A phenylalanine on a helix of the target offers a binder an aromatic surface, with an isoleucine nearby and charged side chains around it. The target is a histidine-containing phosphotransfer (HPt) domain protein from an unclassified Mucilaginibacter, and the binder is a nanobody.

Target sequence: MNANKPYDLTTIYAISDNNPEFLEKLLLVFTDAVSADIISLKAAANDNNWPEVGQLAHKIKPSLSHFGITSLTDVIRGLEHNSGTDSAYLKAMVNQLDNVMGNVLMGLKEEFPAVFK

Starting nanobody: DVQLVESGGGLVQAGGSLGLSCAASGTNGGMLNMGWYRQAPGKQREMVATSLSTGFTFYADSAKGRFTISRDNAKNTVYLQMNSLKPEDTAVYYCNYLERLRPGVVERYWGQGTQVTVSS

Predicted structure:
Amino acid sequence: MNANKPYDLTTIYAISDNNPEFLEKLLLVFTDAVSADIISLKAAANDNNWPEVGQLAHKIKPSLSHFGITSLTDVIRGLEHNSGTDSAYLKAMVNQLDNVMGNVLMGLKEEFPAVFK
Amino acid sequence: DVQLVESGGGLVQAGGSLGLSCAASGTNGGMLNMGWYRQAPGKQREMVATSLSTGFTFYADSAKGRFTISRDNAKNTVYLQMNSLKPEDTAVYYCNYLERLRPGVVERYWGQGTQVTVSS
């Protein structure tokens, strides 16, 4: 029985093609880049800079897809295409993004302890 | 039916340069990565360089600093510029393309290969 993980690495394993150094690089680059982009996205949301939130959501979206983080599909699309959406609702979506990514990073550290010191 | 057509291989003296290209056709637009592997006689096929749809590039240690991968998305074409070539770079170079067919299902495709021979 497969555990319910907040990610699915099928695509990442296919990309890395049994190269452990490549897999390690993908994991590290993803976590570093996405963490930095989420920090920037939250700051932009706090400033009500929704165009910048949309740009950052667009930047993050392919990485969420590659890591199989499907619970965020609607969230990231809504943050990307945010024109006409109530700001309180958008800020709630930012909180959901942050919470789910915290669970993803924790899960990756548990699965790959040698990669994440 | 994805097809990959490599070109640009050949014979070059050590220290020289070659550019490889690979055009993909029959794709579904769901590219995950596109890149180059090589196989020398009697050796296992090894990854040389790959370009991810996210914009990241990855190089094997043997290629870093000498080889540059680039991609033209409008032409669905990947390039490998190889500089400072060594006899050890002699191999058949294979284009490789990975695409998503549907959620959770991926497929990897290979070109026919192009010979690169580096004489000392």

Every structure and outcome here comes from computation, and none from a laboratory measurement. Residues are numbered consecutively along each chain, without an antibody numbering scheme.

That phenylalanine is the target's F22. At the start, the nanobody's M47, T50, L52 and F58 lie against it, while CDR1 and CDR3 meet the helix bearing the target's T11, A14 and I15. Each step makes replacements in the parent, the best nanobody so far, and is compared with it.

## Step 1: position 52

What does L52→V do in CDR2?

Prediction: affinity rises. Leucine rests against the target's I15 and F22, and valine keeps both partners with one carbon fewer. The shorter side chain may fit this hydrophobic patch more comfortably, though the contacts alone do not show why. This design becomes the parent.

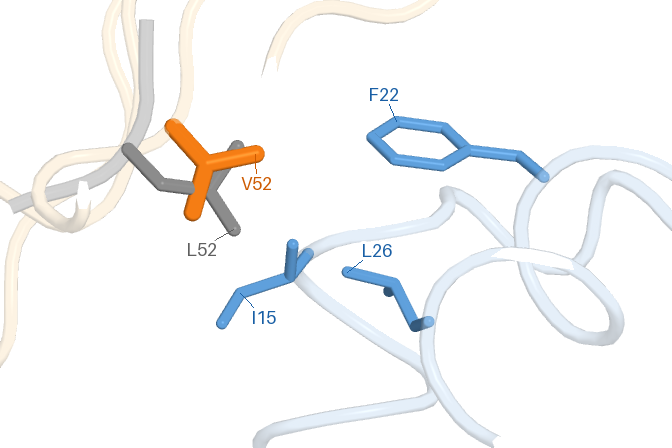
L52→V beside the target's I15, F22 and L26, with the old side chain gray, the new one orange and target residues blue. Here and below, any dashes link polar atoms that lie close in one sampled model; the text goes by what most predictions agree on, which may be fewer bonds.

## Step 2: positions 33, 57 and 100

What follows from combining N33→L in CDR1, T57→I in CDR2 and R100→M in CDR3?

Prediction: the combination raises affinity. The binder's N33 hydrogen-bonds to the backbone of the target's I15, whereas leucine packs against that residue. The binder's R100 only grazes the target's T11, S65 and H66 in this parent, and methionine settles on T11. Position 57 has no stable contact either way. More nonpolar packing plausibly helps, but no single replacement can take the credit. All three carry forward.

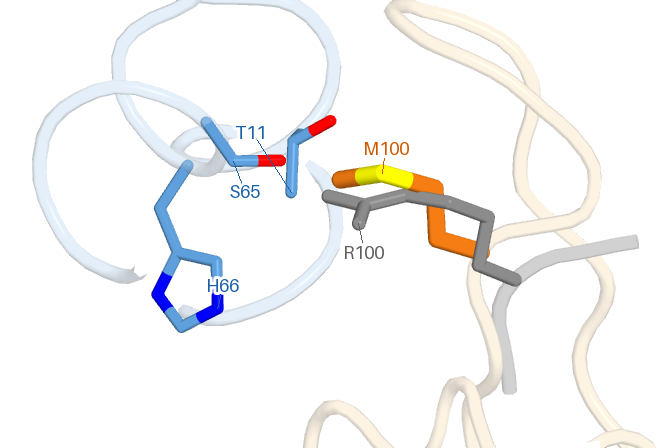
R100→M with the target's T11, S65 and H66.

## Step 3: position 58

How does F58→Y in CDR2 fare?

Prediction: affinity stays about level. Phenylalanine lies across the target's N19, E21, F22 and K25. Tyrosine keeps all four and adds hydrogen bonds to N19 and E21. These may only repay the cost of taking polar groups out of water. The parent keeps F58.

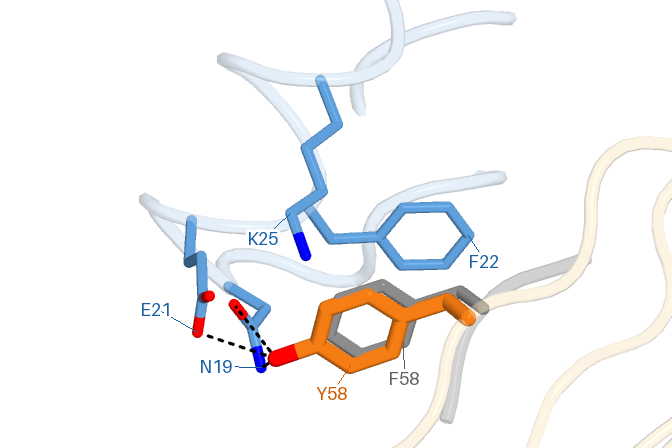
F58→Y with the target's N19, E21, F22 and K25.

## Step 4: positions 58, 99 and 106

What if F58→Y comes with E99→Q and V106→P in CDR3?

Prediction: there is little change in affinity. The tyrosine again hydrogen-bonds to the target's N19 and E21, though it no longer rests on K25. Binder position 99 makes no lasting contact as either residue, and proline at 106 trades valine's contact with the target's T11 for T10 and A14. None of the three is kept.

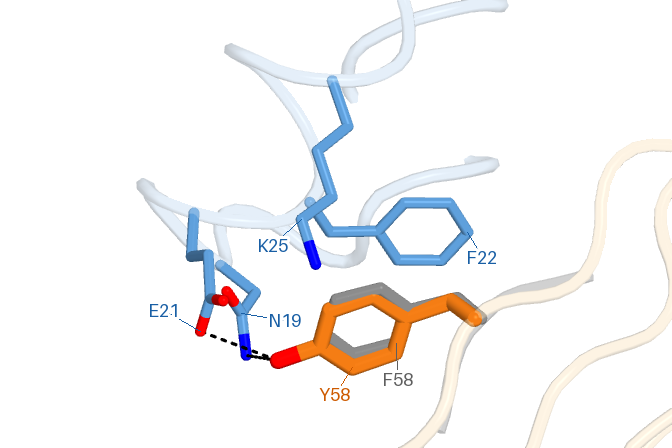
F58→Y, in the triple replacement, beside the target's N19, E21, F22 and K25.

## Step 5: position 53

Does S53→T in CDR2 make a difference?

Prediction: affinity is essentially unchanged. Serine only brushes the target's H66 in this parent, and threonine does the same. Its extra methyl group finds no new partner, and S53 stays.

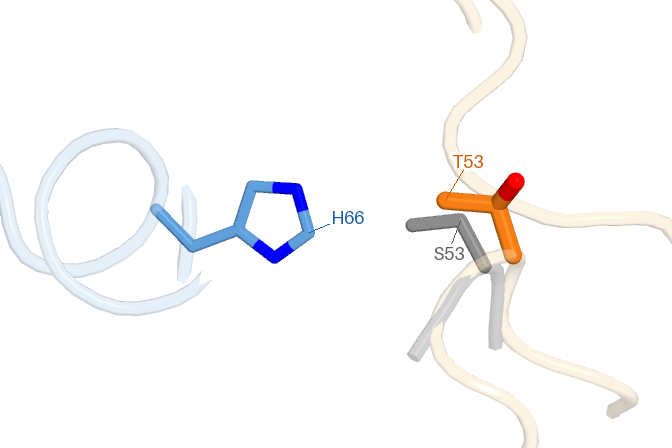
S53→T next to the target's H66.

## Step 6: position 104

What comes of G104→T in CDR3?

Prediction: affinity holds roughly steady. Glycine sits at the fringe of the site, just reaching the target's T10 and T11. Threonine leans on D8 in a target loop, a peripheral contact that seems to be worth little. The parent is unchanged.

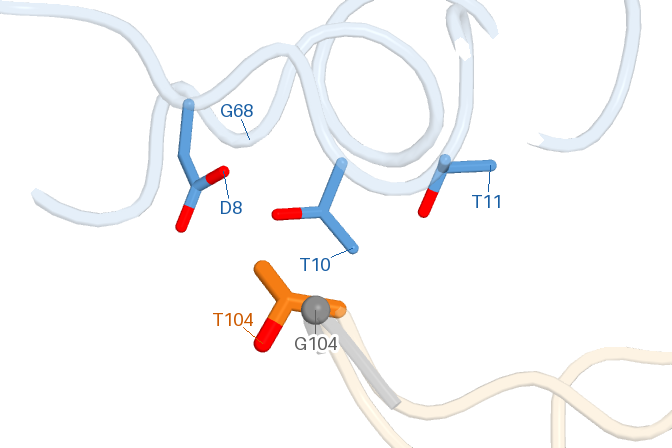
G104→T with the target's D8, T10, T11 and G68.

## Step 7: positions 32, 100 and 104

How do L32→M in CDR1, M100→V and G104→D act together?

Prediction: affinity falls sharply. The binder's L32 packs on the target's T11 and H66, while methionine leaves T11 and reaches I15, F30 and H66. Valine at 100 touches the target's T11, I15 and H66, and aspartate at 104 finds no steady partner.

Elsewhere, the binder's L33 moves from the target's I15 to F22, and the binder's F58 and L98 lose the target's K25 and A14, respectively. Two new hydrogen bonds involving backbone atoms apparently fail to offset this rearrangement. The blame cannot be assigned to one replacement, and all are dropped.

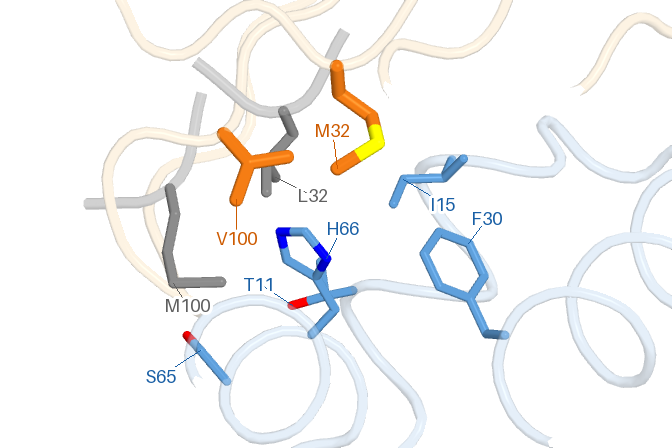
L32→M and M100→V with the target's T11, I15, F30, S65 and H66.

## Step 8: position 32

What is the effect of L32→F alone?

Prediction: a large fall in affinity results. The ring keeps the target's T11 and H66 and adds I15, but the binder's V52 loses the target's F22. A bulky group here may prop the surfaces apart, gaining one contact at the expense of a more central one. L32 stays.

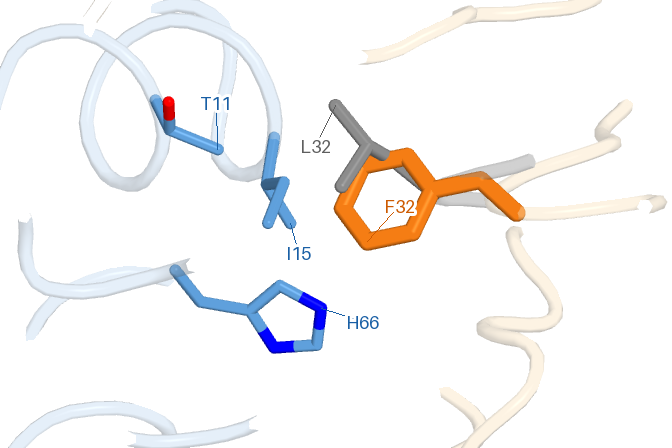
L32→F with the target's T11, I15 and H66.

## Step 9: position 58

Where does F58→L lead?

Prediction: affinity falls steeply. Leucine keeps the target's F22 and K25 and picks up L26, but gives up N19 and E21. The salt bridge from the binder's K64 to the target's E21 also disappears. Hydrophobicity alone seems insufficient here, perhaps because a broad, flat ring is needed to span the patch. The replacement is discarded.

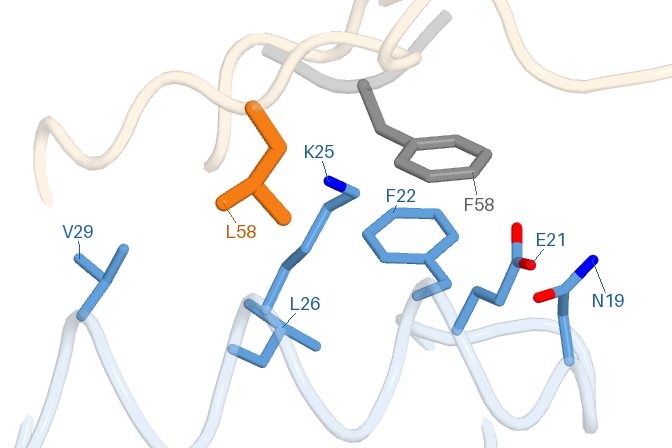
F58→L with the target's N19, E21, F22, K25, L26 and V29.

## Step 10: position 58

And what about F58→I?

Prediction: affinity falls. Isoleucine also leaves the target's N19 and E21, lying instead on F22, K25, L26 and V29, and the nanobody shifts on the target. The binder's F56 slides from the target's F22 and K25 toward F30 and A33. The binder's V52 loses the target's F22 too, while its T54 gains the target's P62. The new contacts appear to be a poor exchange, and F58 remains.

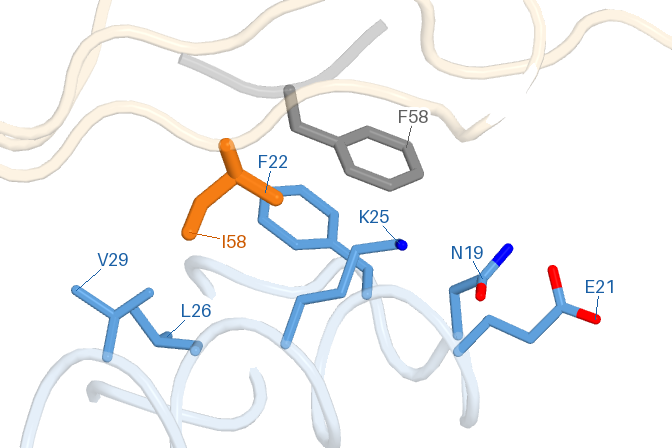
F58→I with the target's N19, E21, F22, K25, L26 and V29.

## Step 11: positions 33, 58 and 98

What happens with L33→I, F58→H and, in CDR3, L98→V?

Prediction: affinity falls a long way. Isoleucine at 33 still meets the target's I15. The smaller, more polar histidine ring at 58 covers only the target's F22 and K25. Valine at 98 loses leucine's hold on the target's A14 and I15, although the binder's V106 picks up A14. Either loss could contribute, and the set is not kept.

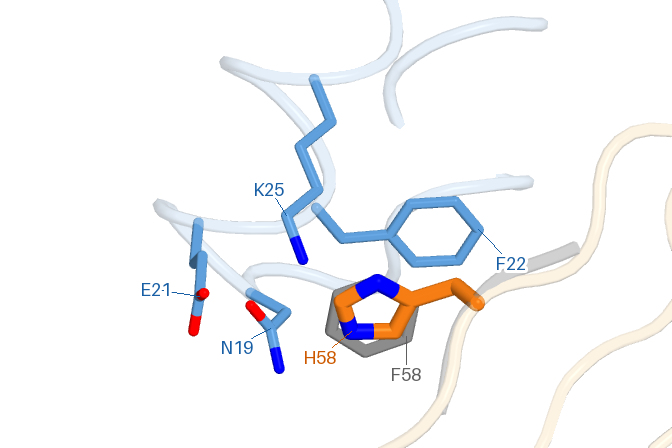
F58→H with the target's N19, E21, F22 and K25.

## Step 12: position 32

How does the interface respond to L32→Y?

Prediction: affinity falls markedly. Tyrosine leaves the target's T11, packs on I15 and H66, and hydrogen-bonds to H66. A few contacts form elsewhere, but the binder's L33, V52 and L98 lose the target's I15, F22 and A14, respectively. As with phenylalanine, the ring probably unsettles the surrounding hydrophobic packing. The parent stands.

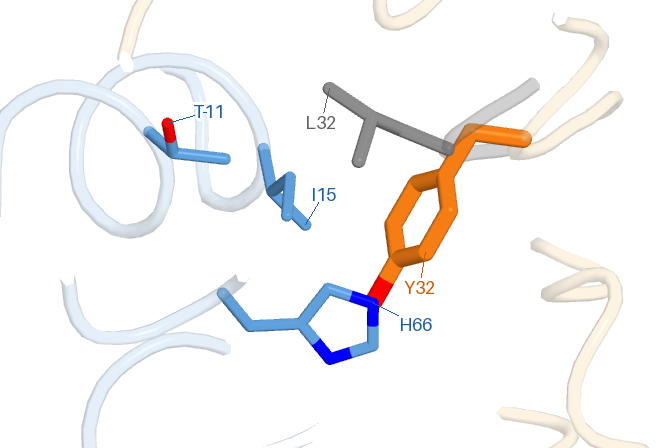
L32→Y with the target's T11, I15 and H66.

## Step 13: position 32

What does L32→I bring?

Prediction: affinity rises. Isoleucine keeps the target's T11 and H66 and adds I15. The binder's S53 now hydrogen-bonds to the target's H66, and its T54 packs on the target's P62.

Reaching the target's I15 cannot be the whole explanation, since methionine, phenylalanine and tyrosine reach it too. Isoleucine, the same size as leucine but branched nearer the backbone, does so without costing its neighbors any contacts, which is the likelier reason. This design is the new parent.

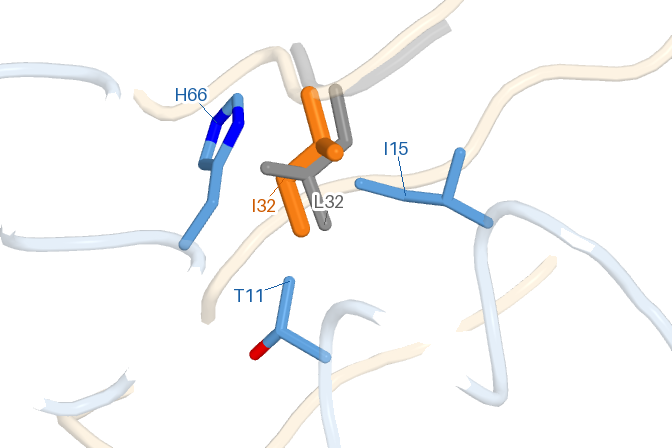
L32→I with the target's T11, I15 and H66.

## Step 14: positions 56, 58 and 106

What is the result of F56→Y in CDR2 together with F58→I and V106→N?

Prediction: the trio lowers affinity. The binder's F56 covers the target's F22, K25, L26 and V29, whereas tyrosine sits on V29, F30 and A33 and hydrogen-bonds to S63. Isoleucine at 58 again leaves the target's N19 and E21, and asparagine at 106 swaps the target's T11 for A14.

The binder's D61 gains a salt bridge to the target's K25, but its K64 loses the one to the target's E21. The drift resembles step 10, so the tyrosine need not be its cause. Nothing carries forward.

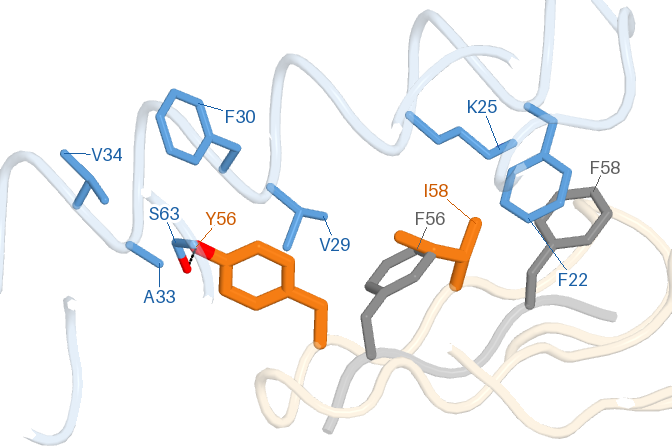
F56→Y and F58→I with the target's F22, K25, V29, F30, A33 and S63.

## Step 15: position 58

How does F58→I fare on its own, now that the parent carries I32?

Prediction: affinity falls substantially. Isoleucine once more exchanges the target's N19 and E21 for L26 and V29. The binder's F56 leaves the target's F22, K25 and L26 for F30 and A33. This recurring movement suggests that the ring at 58 also helps keep its aromatic neighbor in place. F58 is retained.

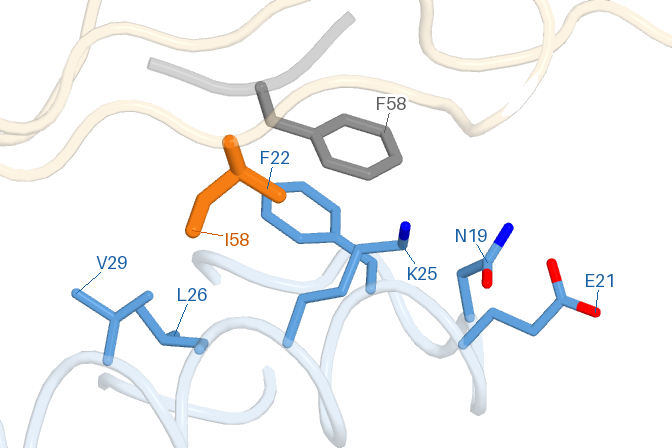
F58→I in the I32 parent, with the target's N19, E21, F22, K25, L26 and V29.

## Step 16: position 104

Does G104→S change anything?

Prediction: affinity remains much the same. Glycine lightly touches the target's D8 and T10 in this parent, and serine forms a hydrogen bond to D8. At the edge of the site, water probably serves that aspartate about as well. G104 stays.

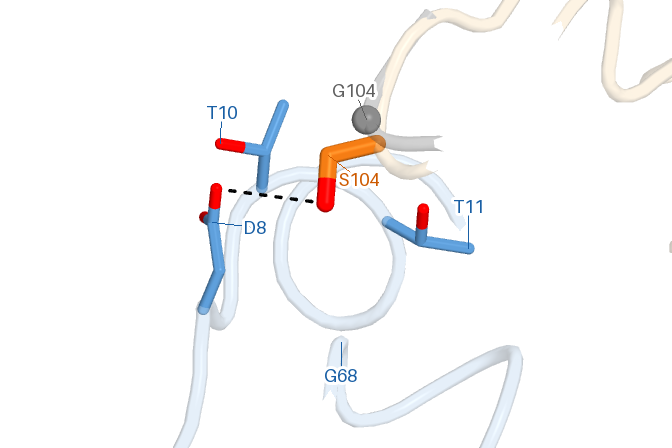
G104→S with the target's D8, T10, T11 and G68.

## Step 17: positions 54, 100 and 104

What do T54→H in CDR2, M100→H and G104→Q do together?

Prediction: affinity falls. The histidines keep the partners of the residues they replace, the target's P62 for position 54 and T11 for position 100. Glutamine at 104 adds packing on the target's D8 and G68 and a hydrogen bond to T11. These contacts do not explain the decline, and the parent is kept.

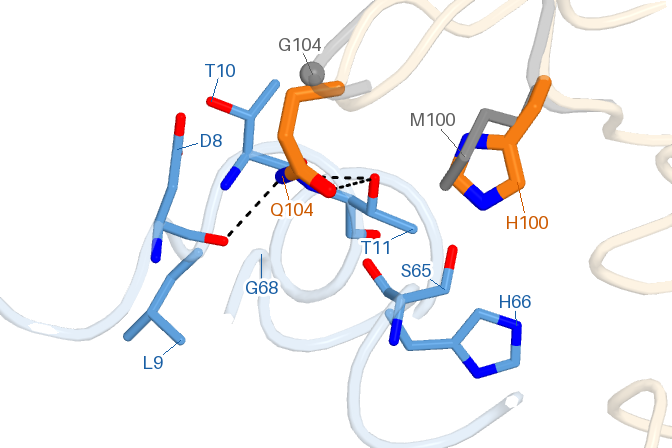
G104→Q and M100→H with the target's D8, T10, T11, S65, H66 and G68.

## The resulting nanobody

The best design is that of step 13, carrying L32→I, N33→L, L52→V, T57→I and R100→M. Its predicted affinity is far above that of the starting nanobody, and its interface is modelled with confidence.

Final sequence: DVQLVESGGGLVQAGGSLGLSCAASGTNGGMILMGWYRQAPGKQREMVATSVSTGFIFYADSAKGRFTISRDNAKNTVYLQMNSLKPEDTAVYYCNYLEMLRPGVVERYWGQGTQVTVSS

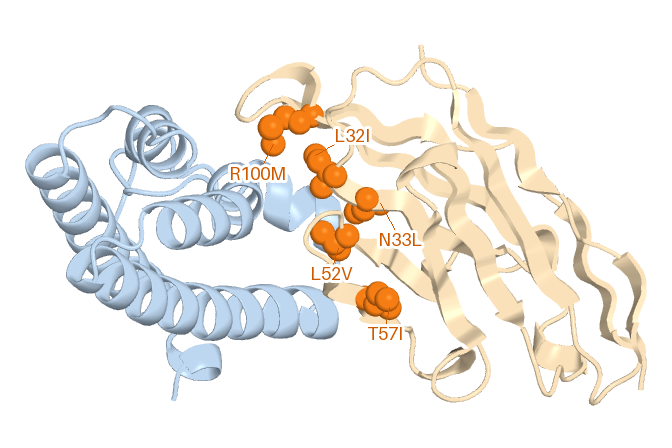
The whole final complex, with the target pale blue, the binder pale orange and the side chains that differ from the start as orange spheres.

## What does this target want from a binder?

The predictions favor close hydrophobic packing around the target's I15 and F22. On the binder, that means compact, branched side chains at two positions: isoleucine at 32 and valine at 52. Binder residues L33, L98 and M100 extend this packing along the target's T11, A14 and I15, though their individual contributions are not isolated.

At binder position 58, the predictions favor phenylalanine or tyrosine reaching the target's N19 and E21 as well as F22, with the binder's F56 alongside on the same helix. The best design also holds polar links from the binder's Y37, S53, K64 and R108 to the target's D17, H66, E21 and A14 backbone, respectively.

The predictions argue against phenylalanine or tyrosine at binder position 32, against leucine or isoleucine at 58, and generally against changes that draw V52 or F56 away from the target's F22. Extra hydrogen bonds from binder positions 58 and 104 bring no predicted gain, so preserving the central packing looks more useful than adding contacts at the rim.